The binder covers a stretch of strands and an adjoining helix on its target, a putative BLUF domain containing protein from Gammaproteobacteria. This surface is largely hydrophobic, with polar and acidic residues along its rim.

Target sequence: MATIRLLYYSEATKEMSLADLKEILGTARDNNSSQDICGMLCYDNQFFLQVLEGDSEEVSELFIKIGQDVRHDRVAIMSVQQIEKPAFQNWQMGYAGSSELLQSLLQELNLDAFEPDKLTPKQAAEILYRLSKSQTEV

Starting binder, 63 residues: MSFVDRLIDSVAEKVKERRRKGKKVDWRSVAKLVISFMAENGEDIDLREYWDEIIERAKELLQ

Here is the predicted structure of the unmutated complex.
């Protein structure tokens, strides 16, 4: 059984409130029943960017459940990598949203807005990693 | 055969198996098959470059 990092983005089907985001994260945590999956979610500009780390079968099952959520569509898998150590450890689905840090990271990449389709997988993972180090769970 | 050709062929074969067994096949179940292949084979590629081709091939099997 492989330990993987799954990186994907999607488009919100409506403007998300803080309450909507809390429900999304709560559902993801409930579906992470083994609590072995680490992850991070970023939402801004009507896009979600998400990373899941864990056992490949458990990550795949969680991804399918998340993909059935009607609050987003146009789910696009960016990468699936074998890993030895999780980078998002102890985060049972952390969250980062619009912030001064996110905007400065986008500016470093010459981007005016959060648009995951313009990010390489490495850039997207780096954004999530740096956000995870400066944010607390919602 | 290229890595991407092997990925597409593997997904197509498993889609055929699911249909033969009378199981529902949708594009989310195709995504699960892609993840399984990538987890087992370990290549570092940007899947967005090939996603449309994978889905197109899977749609041909769903017709």
């Amino acid at each position: 059984m492989a330990t993987i990092r799954l990186l994907y983005y999607s488009e919100a089907t409506k403007e998300m409130s803080l309450a909507d985001l809390k429900e999304i994260l709560g559902t993801a945590r409930d579906n992470n029943s083994s609590q072995d999956i680490c992850g991070m979610l970023c939402y801004d500009n009507q896009f979600f960017l998400q990373v899941l780390e864990g056992d490949s079968e458990e990550v795949s099952e969680l991804f399918i459940k998340i993909g059935q959520d009607v609050r987003h569509d146009r789910v696009a898998i960016m990468s699936v990598q074998q890993i030895e150590k999780p980078a998002f450890q102890n985060w049972q689905m952390g969250y980062a949203g619009s912030s001064e840090l996110l905007q400065s990271l986008l500016q470093e990449l010459n981007l005016d807005a959060f648009e995951p389709d313009k990010l390489t997988p490495k850039q997207a993972a780096e954004i999530l990693y740096r956000l995870s180090k400066s944010q607390t769970e919602v | 055969m290229s890595f991407v050709d092997r990925l597409i062929d593997s997904v197509a074969e498993k889609v055929k198996e699911r249909r033969r067994k009378g199981k529902k096949v949708d594009w989310r179940s195709v995504a699960k098959l892609v993840i399984s292949f990538m987890a087992e084979n370990g290549e570092d590629i940007d899947l967005r470059e090939y996603w449309d081709e994978i889905i197109e091939r899977a749609k041909e099997l769903l017709q």

Initially, the binder's second helix sets Ile35 against target Leu6, Phe63, Ile77 and Val80, while its third helix brings Leu47, Arg48 and Trp51 to the strand around target Met78. Every structure and outcome here is computed, and nothing is measured. Each design modifies the best one so far, called the parent.

Problem: What happens with Ala39 to Val in the second helix and Gly42 to Leu in the following loop?

Solution: Predicted binding is much weaker. Ala39 had a backbone hydrogen bond to target Gln82, which Gly42 grazed. The binder now has no reliable placement, so crowding is only a guess.

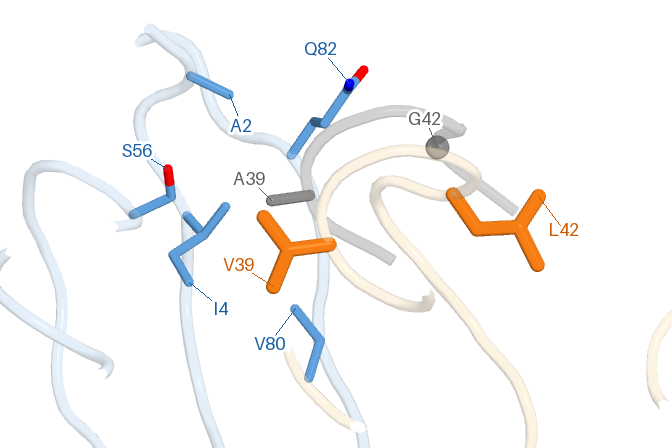
Ala39 to Val and Gly42 to Leu, overlaid on the parent's pose, with old side chains gray, new ones orange and target residues, including Val80 and Gln82, blue. The close-ups each come from a single predicted structure, whose polar contacts are dashed; the text counts only contacts that most of the models share.

Problem: How do the loop changes Gly42 to Met and Asp44 to Pro fare?

Solution: They are predicted to be harmless, but are not kept. In a different pose, Met42 rests on target Ile77 and Met78, perhaps offsetting the loss of Asp44's hydrogen bond to target Gln81.

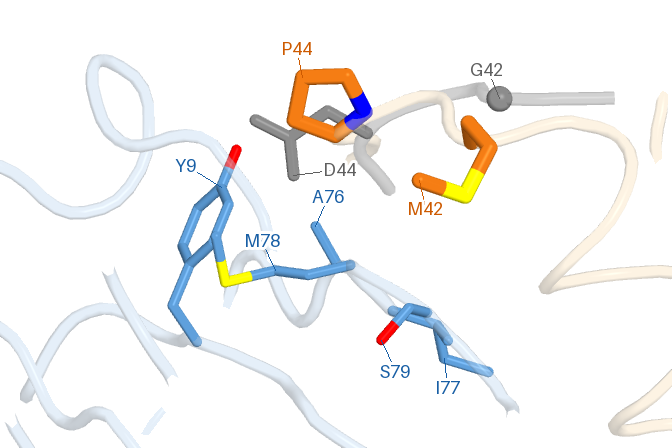
Gly42 to Met and Asp44 to Pro near target Tyr9, Ile77 and Met78, with the parent overlaid on the new pose.

Problem: What about Asp44 to Gln with Arg48 to His?

Solution: This design underperforms in silico. Gln44 loses the bond to target Gln81, and the shorter histidine lacks arginine's hydrogen bonds to the target backbone at Pro116 and Leu119. Either loss could matter.

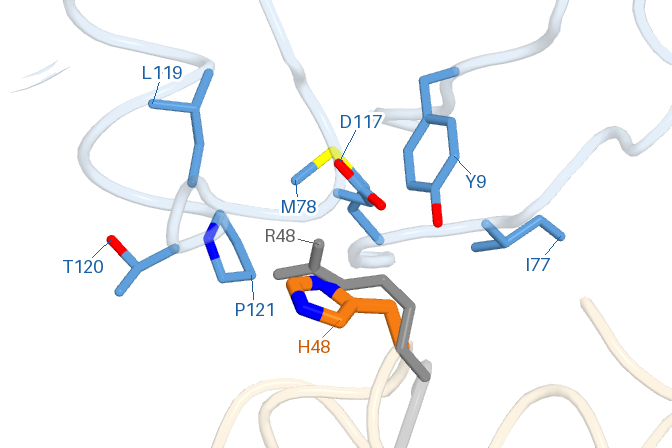
Arg48 to His near target Ile77, Met78 and Asp117.

Problem: What follows from Ala39 to Ile and Asp46 to Gly in the loop?

Solution: The pair comes out behind in the prediction. The pose shifts, with Ile39 on target Ile77 and Val80. Position 46 trades packing on target Pro121 for a backbone hydrogen bond with target Arg74.

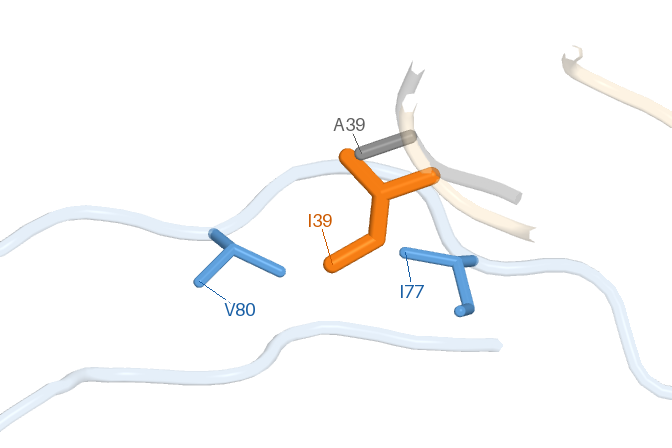
Ala39 to Ile near target Ile77 and Val80, with the parent overlaid on the new pose.

Problem: How does Ala31 to Ile in the second helix fare alongside Glu43 to Gly in the loop?

Solution: Predicted binding is stronger, and this becomes the parent. Ile31 reaches hydrophobic target Ile64, while Gly43 only skims the surface. Binder Arg28 and Lys32 gain salt bridges to target Glu61 and Glu57, respectively, although Ile35 loses some packing.

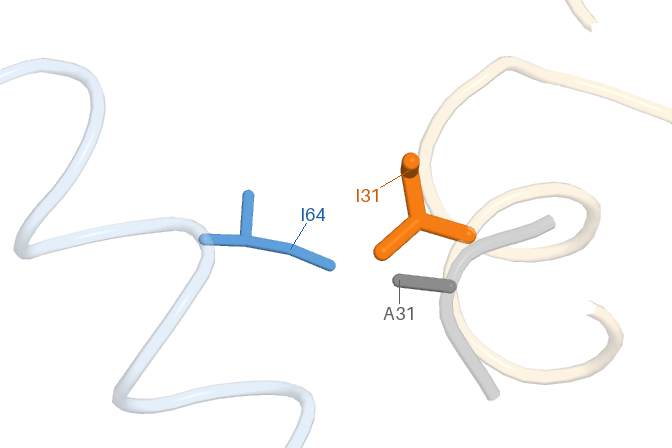
Ala31 to Ile beside target Ile64, with the previous binder overlaid on the new pose.

Problem: What do Ile35 to Val and Arg48 to Glu do?

Solution: Together they are predicted to be harmful. The smaller valine keeps target Leu6 but loses target Ser60. Glu48 hydrogen bonds to target Tyr9, yet gives up the bonds to the target backbone and sits near target Asp117, which may repel it.

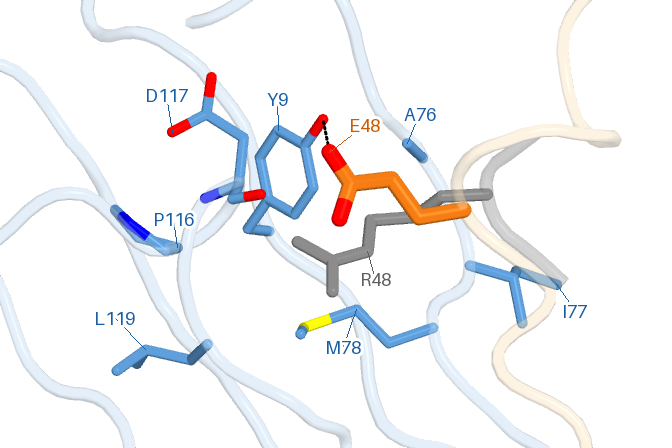
Arg48 to Glu near target Tyr9 and Asp117.

Problem: And Ile35 to Met with Ala39 to Leu?

Solution: The design is far inferior by the score. Met35 retains target Leu6 but not Ser60, while Leu39 adds packing on target Ile4, Val80 and Gln81. These contacts do not readily explain so large a drop.

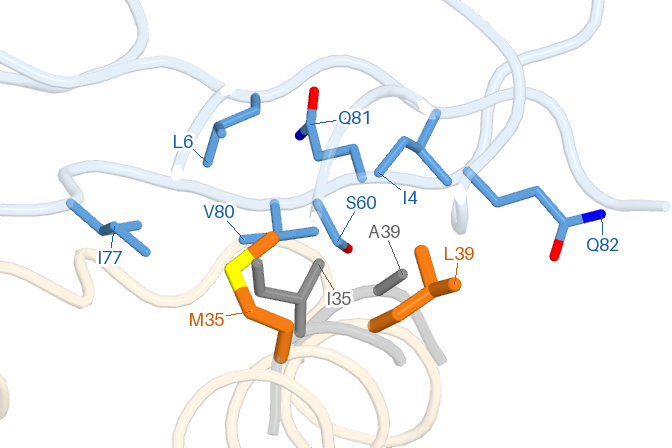
Ile35 to Met and Ala39 to Leu near target Ile4, Leu6 and Val80.

Problem: What does the reversal Ile31 to Ala do alone?

Solution: Predicted binding is about unchanged, and the parent keeps Ile31. Ala31 only grazes target Ile64 and the recent salt bridges vanish, but Ile35 regains target Val80. This suggests that Gly43 mattered to the earlier gain.

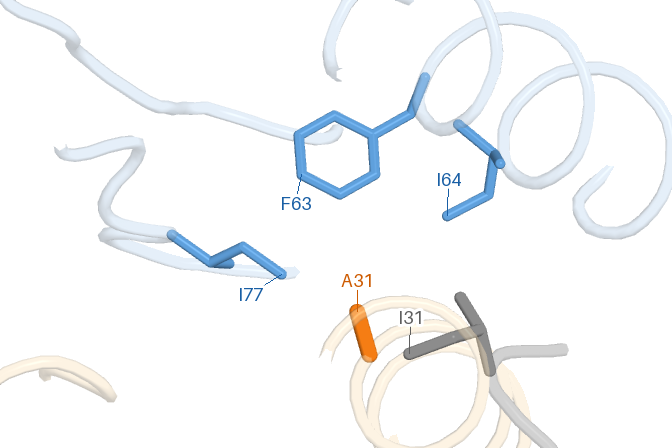
Ile31 to Ala near target Phe63, Ile64 and Ile77.

Problem: How does Arg48 to Gly compare?

Solution: It comes out level in the prediction and is not kept. Arginine's packing and hydrogen bonds fade, while Asp44 regains its bond to target Gln81. The long side chain apparently contributes less than its contacts suggest.

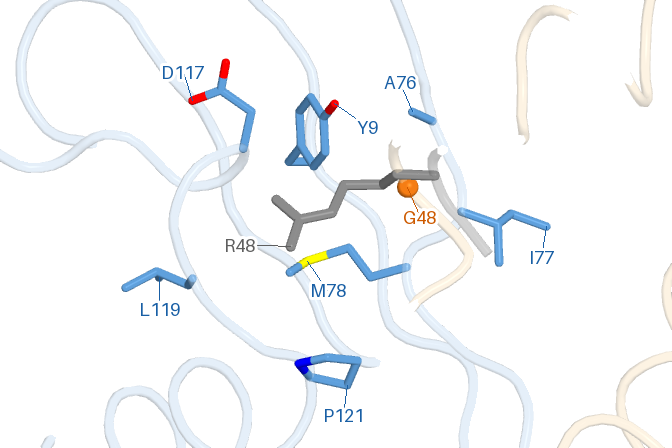
Arg48 to Gly near target Tyr9, Ile77 and Met78.

Problem: What is the effect of Ile35 to Tyr?

Solution: It is predicted to be very harmful. Isoleucine lay against target Leu6 and Ser60, whereas tyrosine yields no trustworthy complex. Its large, polar-tipped ring may not fit there.

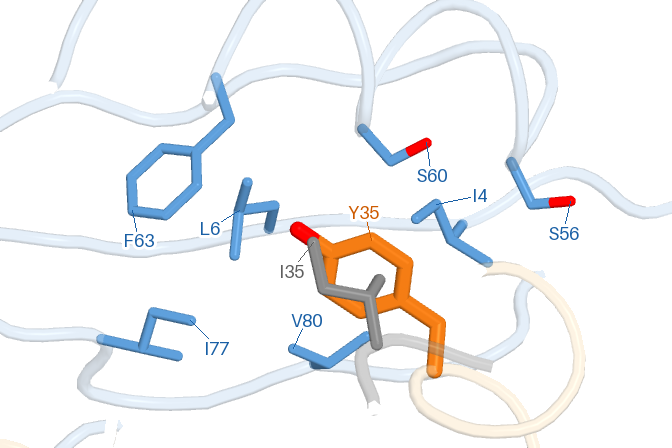
Ile35 to Tyr near target Leu6, Ser60 and Val80.

Problem: What about Glu40 to Lys in the second helix?

Solution: The change is predicted to be harmless, and the parent stays. Either side chain only brushes target Gln82, so the charge probably matters little.

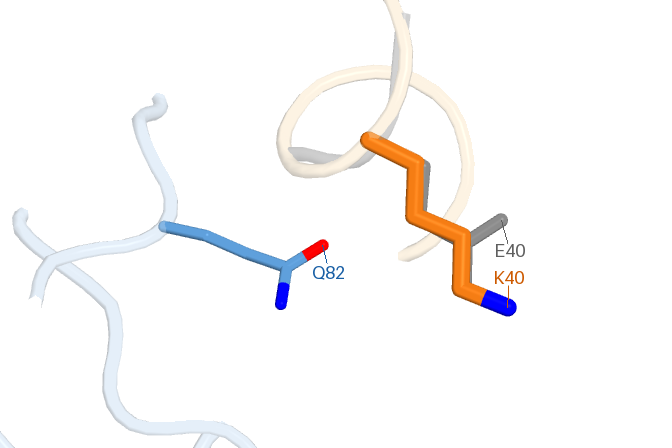
Glu40 to Lys beside target Gln82.

Problem: How does Arg48 to Ala fare?

Solution: It outperforms the parent in silico and is kept. Alanine gives up the bonds to target Pro116, Asp117 and Leu119, but preserves packing on target Tyr9 and Met78 and the backbone hydrogen bond with target Ile77. A methyl group seems to supply the fit that glycine lacks, without a flexible, charged chain to immobilize.

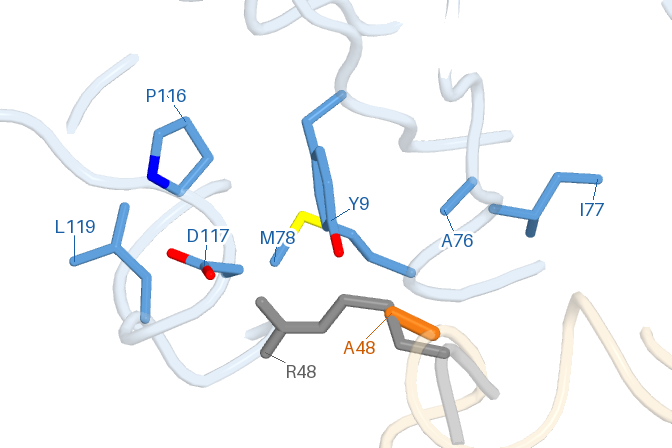
Arg48 to Ala near target Tyr9, Ile77 and Met78.

Problem: What follows from Ile31 to Phe with Asp46 to Asn?

Solution: The design comes out ahead in the prediction, and both changes carry forward. The broad ring covers target Ser60 and Phe63 as well as Ile64, while Ile35 shifts from target Leu6 and Ser60 to Val80. Asn46 stays on target Pro121, now without a charge. Either change could be responsible.

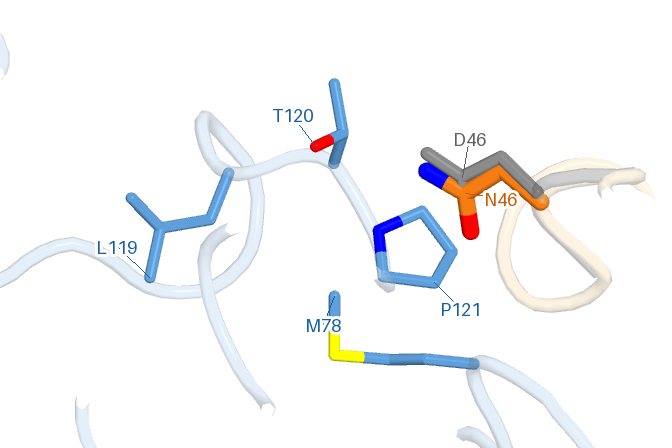
Asp46 to Asn near target Thr120 and Pro121.

Problem: What do Arg28 to Lys in the second helix and Trp51 to Met in the third do?

Solution: Jointly they are predicted to be helpful, and both are kept. Lys28 still lies on target Glu61 and Ile64, without the salt bridge. Met51 touches target Ala76 and Ile77 as tryptophan did. Its flexibility may suit the strand, but the contacts do not explain the gain.

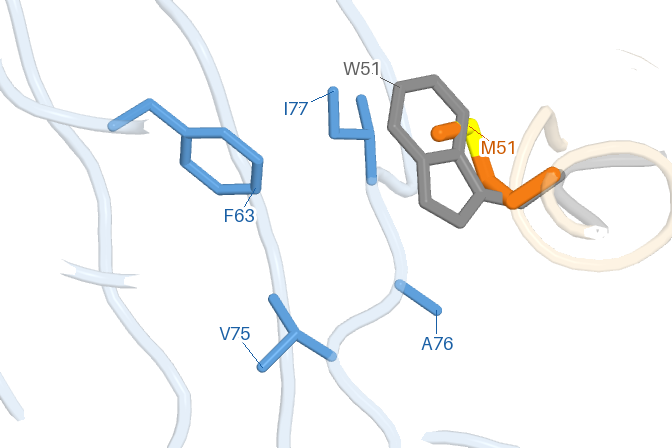
Trp51 to Met near target Ala76 and Ile77.

Problem: How about Met38 to Gln in the second helix with Leu47 to Lys in the third?

Solution: Predicted binding is far weaker, with no dependable pose. Met38 covered target Val80, and Leu47 lay along target Ile77, Met78 and Ser79. Polar replacements probably suit this greasy strand poorly.

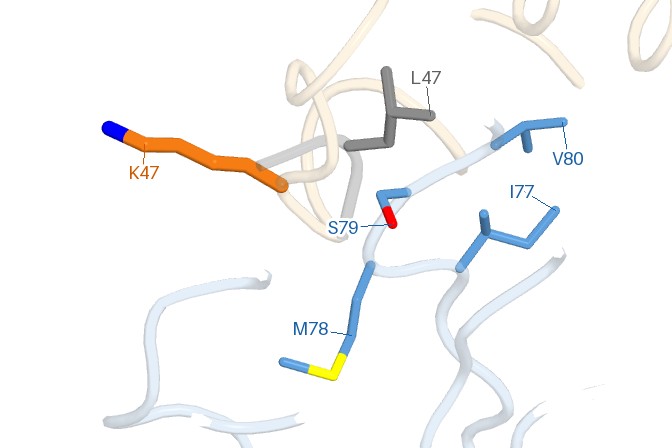
Leu47 to Lys near target Ile77, Met78 and Ser79.

Problem: What happens when Glu40 to Lys accompanies Ala48 to Tyr?

Solution: The design falls far behind in the prediction. Lys40 remains peripheral. Tyr48 keeps the backbone bond and its contact with target Tyr9, but exchanges target Met78 for Ala76. Since Lys40 alone was neutral in an earlier parent, the rigid ring is the likelier cause.

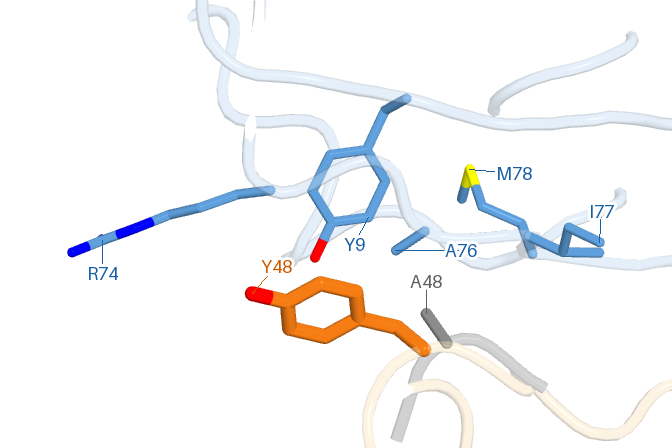
Ala48 to Tyr near target Tyr9, Ala76 and Met78.

Problem: How do Met38 to Ile and Met51 to Leu compare with the parent?

Solution: They underperform badly in silico. Ile38 still meets target Val80, and Leu51 target Ala76 and Ile77. Elsewhere some contacts form, while Ala48 loses target Tyr9. Branched chains may fit less well than methionine, though the contacts leave this unsettled.

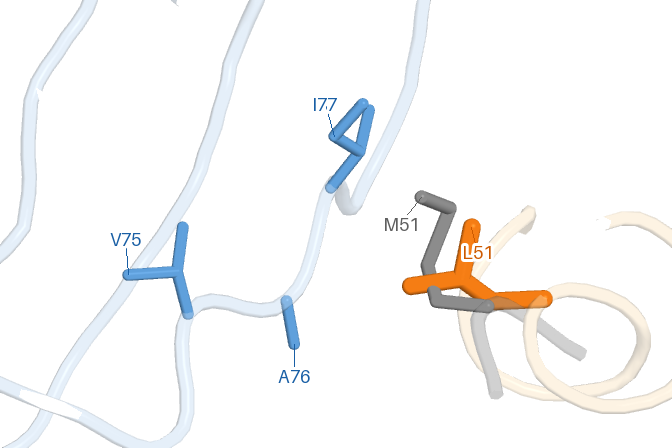
Met51 to Leu near target Val75, Ala76 and Ile77.

Problem: What about Ile35 to Ala with Leu47 to Gln?

Solution: The result is greatly inferior by the score, and the binder cannot be placed with confidence. Both changes remove hydrophobic surface that faced the target strand from Ile77 to Val80, a plausible cause.

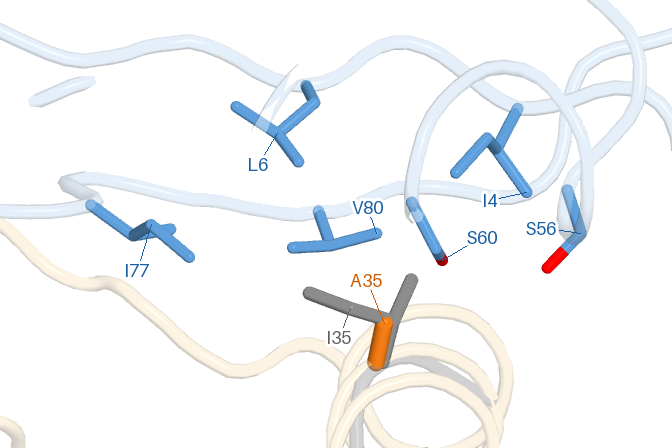
Ile35 to Ala near target Leu6, Ile77 and Val80, overlaid on the parent's pose.

Problem: What does Ala58 to Gly in the third helix do?

Solution: Predicted binding is much weaker. Neither residue makes lasting contact with the target. Glycine may loosen the helix and disturb the interface indirectly, where Lys28 leaves target Glu61 and Phe31 gains target Ile77.

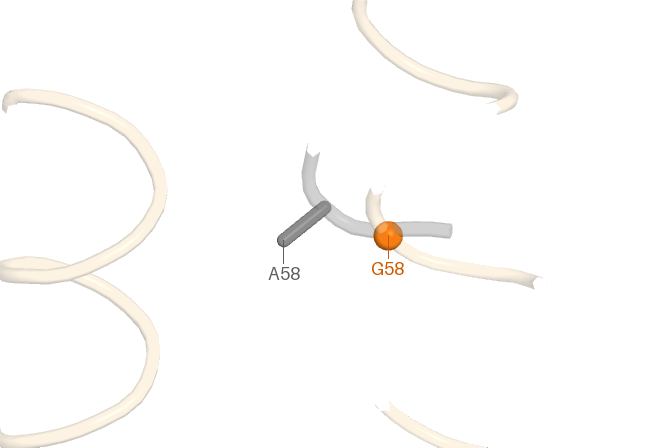
Ala58 to Gly, with no target residue close enough to draw.

The best design is the one formed on adding Arg28 to Lys and Trp51 to Met. It also carries Phe31, Gly43, Asn46 and Ala48, has a confidently modelled interface, and far outperforms the start in silico.

Final sequence: MSFVDRLIDSVAEKVKERRRKGKKVDWKSVFKLVISFMAENGGDINLAEYMDEIIERAKELLQ

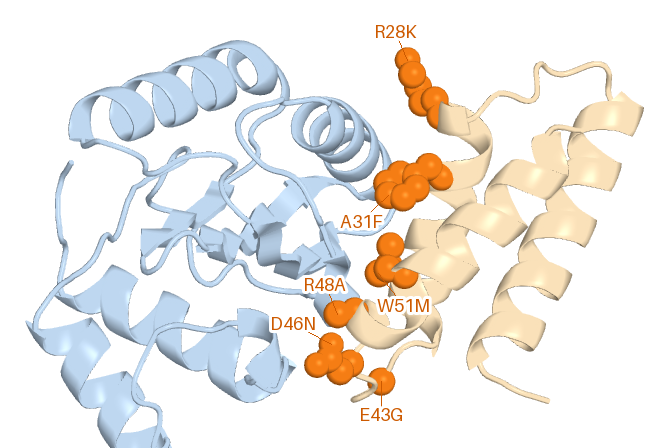
The whole final complex, target pale blue and binder pale orange, with side chains that differ from the start as orange spheres.

The predictions favor a binder that covers the target strand from Ala76 to Val80 with hydrophobic Ile35, Met38, Leu47 and Met51. Backbone hydrogen bonds join binder positions 47 and 48 to target Met78 and Ile77, and alanine is the best residue tried at 48. Against the target helix, the favored design places an aromatic ring at 31 and lysines at 28 and 32 near the acidic rim. Its loop has glycine at 43 and a neutral Asn46 on target Pro121. Several of these preferences rest on paired changes.

The predictions disfavor tyrosine at binder position 35 and glycine at 58. With less certainty, they also argue against shrinking 35, enlarging Ala39, placing tyrosine, histidine or glutamate at 48, making 38 or 47 polar, and replacing both interface methionines with branched side chains.